Interviewer: The target is a HIT domain-containing protein from the PVC group, with this sequence: MNDCIFCKIVKGEIPSAKVYEDEQCLAFLDIGPLSWGHTLIVPKKHYERITEMPADEVAALSSVIPKLAAAVIKATDAEGLNVLQNNGRVSGQAVPHLHVHLIPRHAGDGLGYRWNAKSYPKGEMDRYHKKILGALG

The starting minibinder is: GLSRRQLLRKAKRSKEMAEFNFIKKLEAEAKVKKDPTKYYRTIAEYYLILHDFFAYAEEYFLEKANQ

A model of the two together, with the target as the first chain:
Amino acid sequence: MNDCIFCKIVKGEIPSAKVYEDEQCLAFLDIGPLSWGHTLIVPKKHYERITEMPADEVAALSSVIPKLAAAVIKATDAEGLNVLQNNGRVSGQAVPHLHVHLIPRHAGDGLGYRWNAKSYPKGEMDRYHKKILGALG
Amino acid sequence: GLSRRQLLRKAKRSKEMAEFNFIKKLEAEAKVKKDPTKYYRTIAEYYLILHDFFAYAEEYFLEKANQ
Repeated sequence: MNDCIFCKIVKGEIPSAKVYEDEQCLAFLDIGPLSWGHTLIVPKKHYERITEMPADEVAALSSVIPKLAAAVIKATDAEGLNVLQNNGRVSGQAVPHLHVHLIPRHAGDGLGYRWNAKSYPKGEMDRYHKKILGALG
Repeated sequence: GLSRRQLLRKAKRSKEMAEFNFIKKLEAEAKVKKDPTKYYRTIAEYYLILHDFFAYAEEYFLEKANQ
């Protein structure tokens, strides 16, 4: 909390290249960008993972994405855009304060991601389907 | 409004924090060879991010102090 770099940016203790701010969120440029114009959107309250964030606050955070994404695409002439939110270090979340990446993409930019898709063994899809339904209640 | 002196003090503190986090990044990188998982790479990335934000803050406060 007190050591969180994004909380310090939200409080104005550390400056940022701000592109959007309202009562609930702040957006600013990533200063170690994956591509020019790489933008971060953070909730002003400290939440680490999306599973810890109230649904109405997730909605508020998400509602600013379309306009910010359009502006980032226009400013960078991007051919595509990733909207990416990682939860946990295993998934690539380095800063433990929830943040949405807007990453401009261009053909040949070398920023690909490749997923090793799998196929379910017999019965395993049904098993995981039931486990998820059970966890939802 | 911060005074020039206050801005220079904030720049110095930011520089100290950038240097501290760069050292922590190097410490994490040294552990990567002992542990081939992504764990220490992610920690090193975290400290590099902190370093970069504090370095930006130093430059920002120095620029404002010289206006």

All structures and binding outcomes here are computed, not measured.

Does T to E at position 42, with F to G at position 61, reduce the binder's affinity?

Designer: Yes, predicted affinity decreases. The binder's T42 rests against the target's R89, and its F61 against the target's P15. The mutant cannot be placed reliably, so its contacts are unknown. Glycine removes a ring and tends to destabilize helices, but either mutation could be responsible. The start remains the running best.

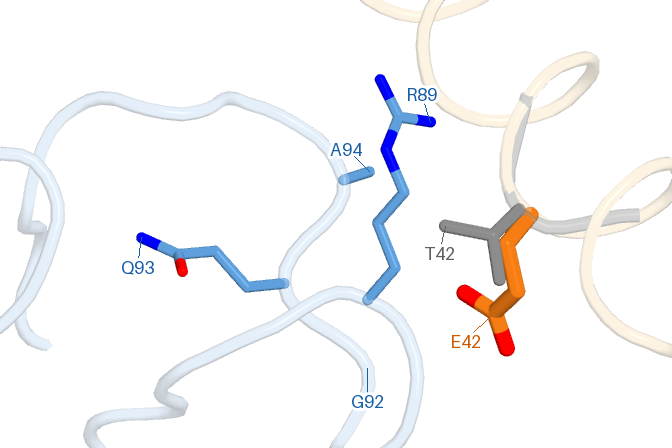
T to E at position 42, laid onto the earlier pose near target R89 and A94, with the old side chain gray, the new one orange and target residues blue. Here and below, any dashes link polar atoms that lie close in one sampled model; some don't hold up in repeat predictions, and the text doesn't count them.

Interviewer: Could F to W at position 53 cost the binder some of its grip?

Designer: No, the modelled grip tightens greatly. Phenylalanine sits against a hydrophobic patch formed by target I5, F6, I9, F28 and I31. Tryptophan keeps all of these but F6, while binder Y56 loses target S16. The gain doesn't come from extra partners, so perhaps the larger ring fills the patch better. W53 is carried forward.

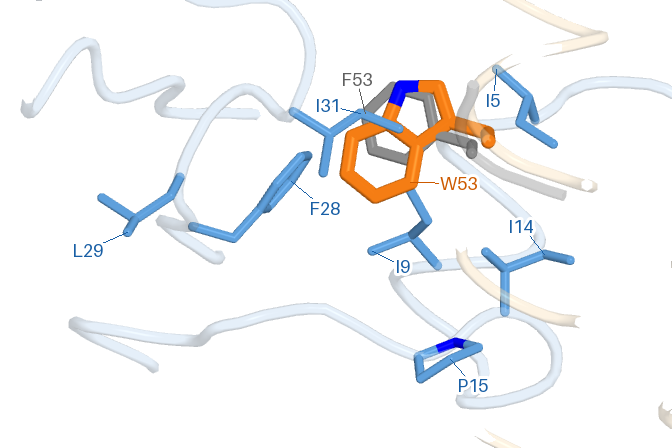
F to W at position 53, with target I5, I9, F28 and I31.

Interviewer: Tighter or looser binding after T to Y at position 42 and F to Y at position 54?

Designer: Tighter, in the prediction. Binder Y42 reaches target V90 as well as R89. Binder Y54 keeps the ring's contacts with target I5 and I14 and adds a hydrogen bond to K8, the kind of interaction its new hydroxyl allows. Binder E45 also gains contact with target A94. Either mutation could account for the improvement, and both are kept.

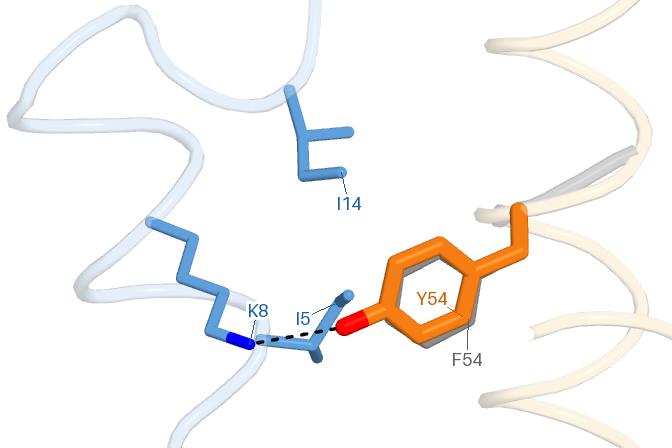
F to Y at position 54, with target I5, K8 and I14.

Interviewer: Compared with the running best, does L to F at position 50 plus W to F at position 53 improve binding?

Designer: No, predicted binding declines sharply, and no dependable arrangement of the complex emerges. Binder L50 and W53 both lean on target I5 in the running best. Undoing the favorable tryptophan probably hurts, and a ring at 50 may crowd the site, though its share is unclear. Neither is kept.

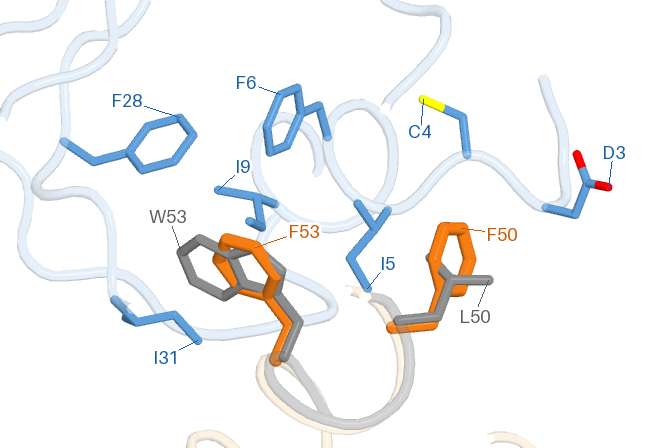
L to F at position 50 and W to F at position 53, with target I5, F6, I9, F28 and I31.

Interviewer: Assume Y to Q at position 46 and Y to I at position 54 are introduced. Is binding predicted to drop?

Designer: Yes, it's predicted to drop steeply. Binder Y46 lies against target V95 and P96, while binder Y54 meets target I5, I14 and K8. The mutant's placement is uncertain, but it removes both rings and the hydroxyl that can bond to K8. Either mutation could be costly, and both tyrosines stay.

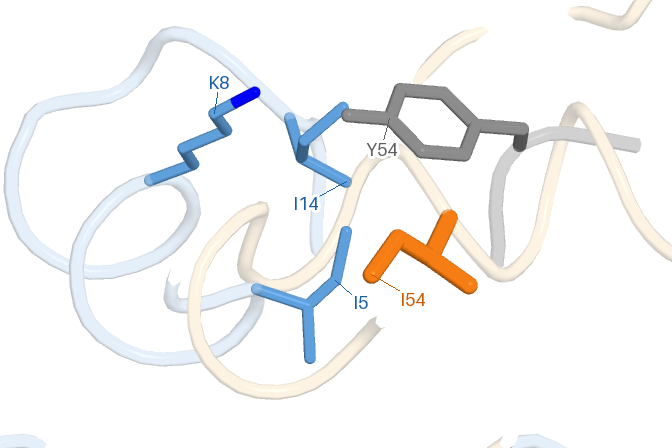
Y to I at position 54, laid onto the earlier pose beside target I5, K8 and I14.

Interviewer: Does E to R at position 45, with D to M at position 52, reduce affinity?

Designer: No, computed affinity increases. Binder R45 touches target A94, as the glutamate does. Binder D52 only grazes target I31, whereas methionine settles against it, plausibly a better match for a nonpolar neighbor. Elsewhere, binder Y39 gains a hydrogen bond to target R89, and binder I49 loses target V95. The credit can't be divided, and both mutations join the running best.

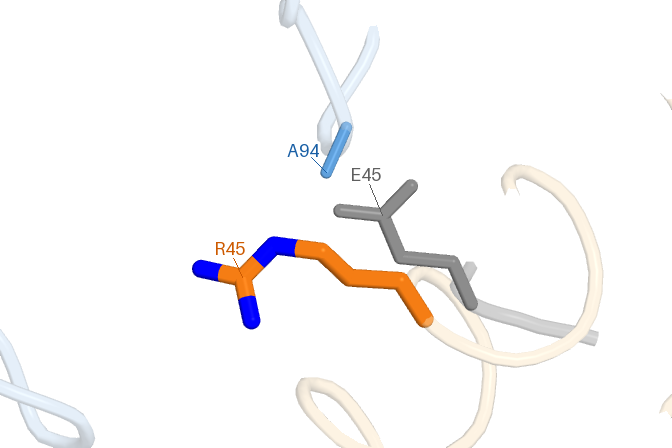
E to R at position 45, with target A94.

Interviewer: Could Y to T at position 42 and M to K at position 52 cost some grip?

Designer: No, the predicted grip stays about as before. Threonine keeps target R89 and trades V90 for A94. Lysine still lies against target I31, perhaps using its hydrocarbon stem as methionine would. Binder Y46 and I49 gain target A94 and V95 respectively, while binder Y39 loses its hydrogen bond and W53 loses target F6, which it touches in the running best. Neither mutation is adopted.

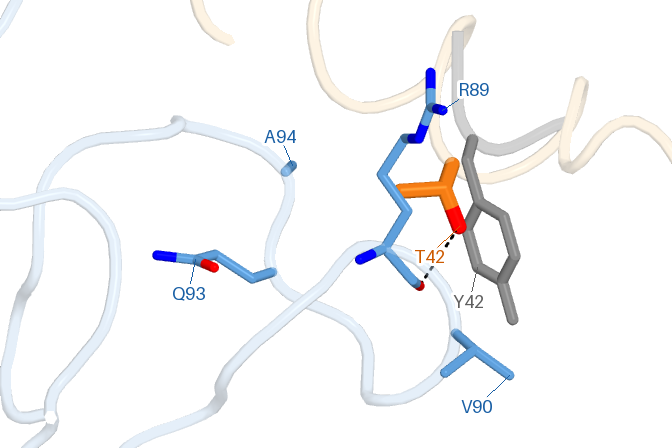
Y to T at position 42, with target R89, V90, Q93 and A94.

Interviewer: Tighter or looser after Y to T at position 42 alone?

Designer: Neither, really, as modelled. The smaller side chain holds on to target R89 and gives up V90. The surrounding gains and losses match those of the previous mutant and may offset one another. The comparison also suggests that lysine at binder position 52 makes little difference. The running best is unchanged.

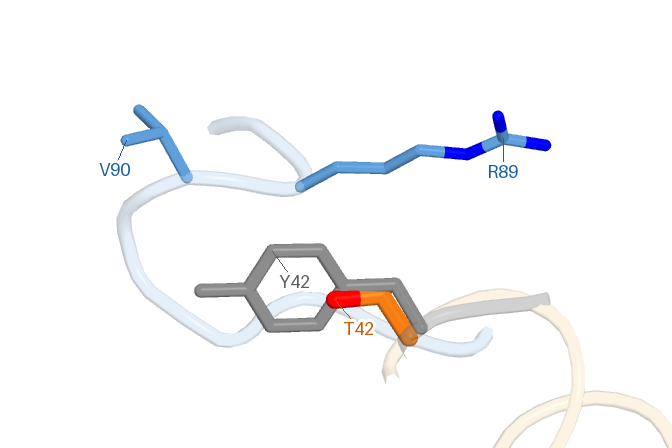
Y to T at position 42, with target R89 and V90.

Interviewer: Against the running best, does Y to T at position 42 with H to F at position 51 improve binding?

Designer: No, predicted binding is on a par. Threonine again keeps target R89 without V90. Neither histidine nor phenylalanine at binder position 51 makes lasting contact with the target, so the added hydrophobic surface probably has nothing to cover. This mutant is set aside.

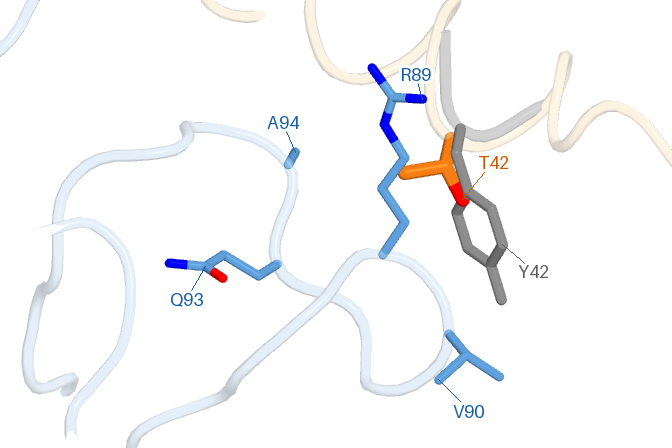
Y to T at position 42, with target R89, V90, Q93 and A94.

Interviewer: Assume K to M at position 38 is introduced. Is binding predicted to drop?

Designer: No, it's predicted to stay level. Neither side chain engages the target consistently here. Binder Y39 loses its hydrogen bond to target R89 without evident cost, which suggests that the bond contributes little. The running best stands.

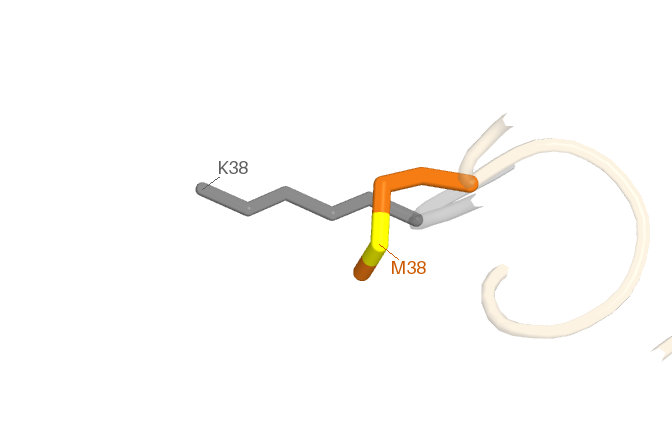
K to M at position 38, with no target residue close enough to be drawn.

Interviewer: Does I to V at position 43 reduce affinity?

Designer: No, predicted affinity seems steady. Isoleucine only brushes target R89, so there is probably little to lose when the shorter valine falls out of contact. The hydrogen bond from binder Y39 disappears again. I43 stays.

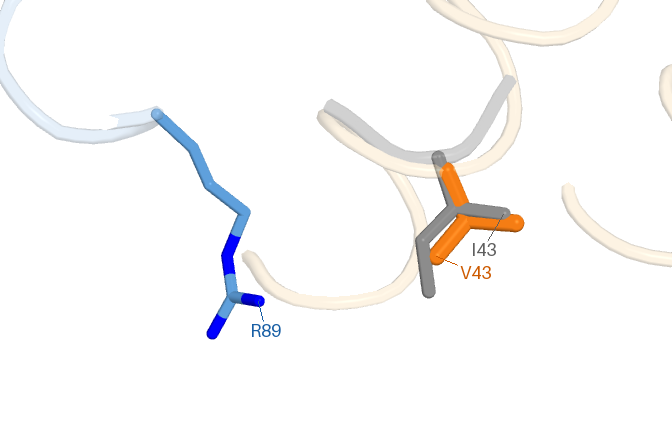
I to V at position 43, with target R89.

Interviewer: Could K to M at position 38 together with Y to T at position 42 cost some grip?

Designer: No, the modelled grip tightens, although each mutation alone leaves it level. Binder M38 now reaches target V90, where lysine has no lasting contact. Binder T42 gives up V90 but hydrogen-bonds to the backbone of target R89 and nestles against R89, G92, Q93 and A94. Binder Y39, I43 and Y46 gain contacts with target V90, R89 and A94 respectively, though Y39 loses its hydrogen bond and W53 loses target F6.

My inference is that the small threonine lets the helix approach closely while methionine takes over at V90. This pair becomes part of the running best.

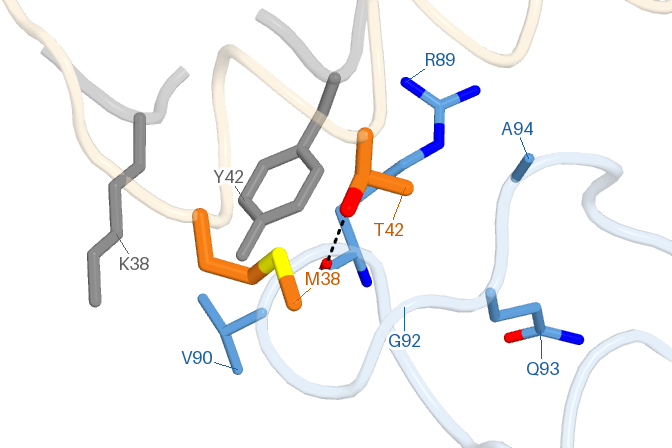
K to M at position 38 and Y to T at position 42, with target R89, V90, G92, Q93 and A94.

Interviewer: Tighter or looser after R to I at position 45 and Y to F at position 46?

Designer: Looser, by prediction. In the running best, binder R45 now hydrogen-bonds to the backbone of target G92. Isoleucine's side chain can't do that and touches target A94 instead. Binder F46 keeps tyrosine's contacts with target A94, V95 and P96. The lost bond is a plausible cause, but the missing hydroxyl may matter too. Both mutations are dropped.

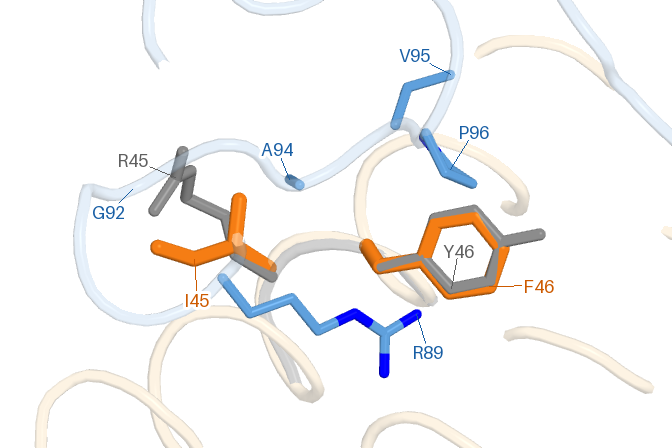
R to I at position 45 and Y to F at position 46, with target G92, A94, V95 and P96.

Interviewer: Compared with the running best, does Y to I at position 46 plus W to K at position 53 improve binding?

Designer: No, computed binding declines a great deal, and the mutant has no trustworthy placement. Binder W53 covers target I5, I9, S16, F28 and I31, a mostly nonpolar surface where burying lysine's charge should be costly. Isoleucine also removes the binder's ring beside target A94, V95 and P96, so both may contribute. Y46 and W53 remain.

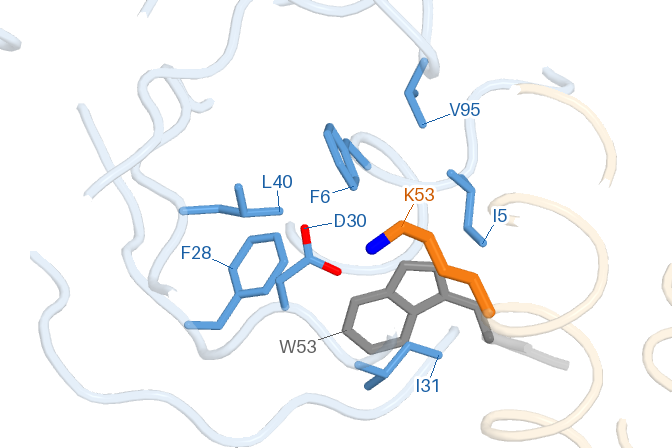
W to K at position 53, with target I5, F6, F28 and I31.

Interviewer: Assume I to Y at position 43 and Y to L at position 56 are introduced. Is binding predicted to drop?

Designer: Yes, it's predicted to drop. Either residue at binder position 43 meets target R89. Binder Y56 spans target P15 and I31, whereas leucine reaches only I31. Binder W53 picks up target I14. Losing a ring against proline may explain the decline, but so might the added bulk at 43. Neither mutation is kept.

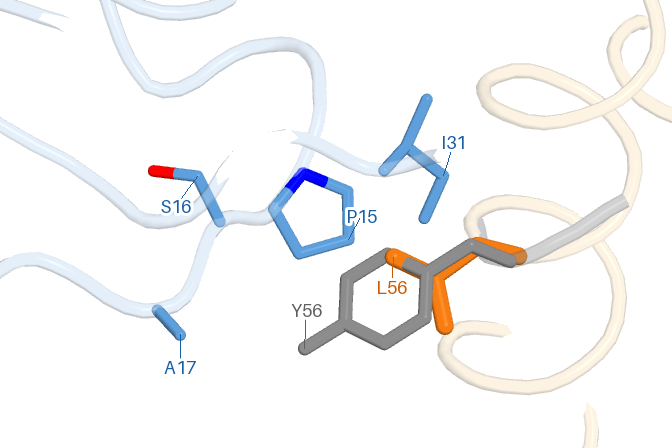
Y to L at position 56, with target P15, S16, A17 and I31.

Interviewer: Does F to D at position 61 reduce affinity?

Designer: Yes, predicted affinity decreases greatly. Binder F61 rests on target P15, and aromatic rings pair well with proline. The mutant's contacts can't be assigned reliably, but a short, charged aspartate is probably a poor substitute on that surface. This also fits the decline of the earlier mutant with glycine here. F61 stays.

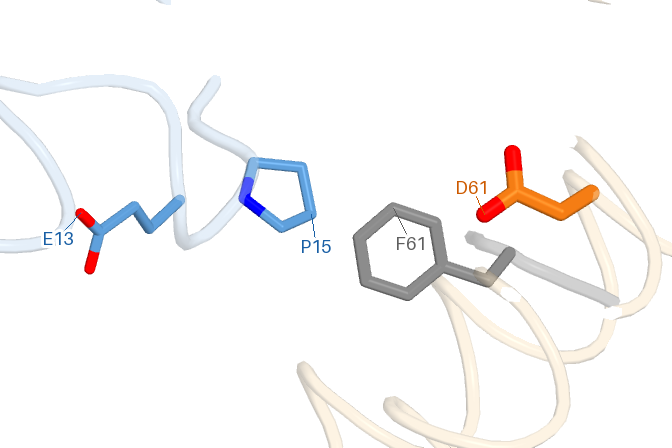
F to D at position 61, with target E13 and P15.

Interviewer: Which design comes out best overall?

Designer: The best of the series is: GLSRRQLLRKAKRSKEMAEFNFIKKLEAEAKVKKDPTMYYRTIARYYLILHMWYAYAEEYFLEKANQ

It differs from the start by M38, R45, M52, W53 and Y54, with position 42 back at threonine. It is predicted to bind far better than the start, and its interface is modelled with confidence.

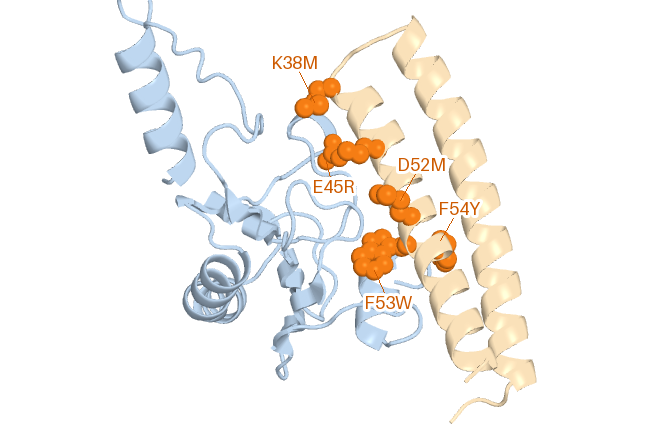
The whole final complex, with the target pale blue, the binder pale orange and the side chains that differ from the start as orange spheres.

Interviewer: What does this target want from a binder?

Designer: The predictions favor an aromatic-rich face on the binder's second helix. At its center, tryptophan at 53 suits the hydrophobic patch around target I5, I9, F28 and I31. Binder L50 and Y54 flank it, the tyrosine also bonding to target K8, and a long side chain at 52, methionine or lysine, reaches target I31. Binder Y56, A57, Y60 and F61 gather around target P15, with the clearest evidence for the ring at 61.

Along target R89 to P96, the predictions favor binder M38 and a small T42 as a pair, R45 bonding to the target's backbone, and tyrosine at 46. They show no benefit from added hydrophobicity at 51, which makes no lasting contact. They argue against aspartate at 61 and, from paired mutations only, against lysine at 53 or giving up the rings at 46, 54 and 56.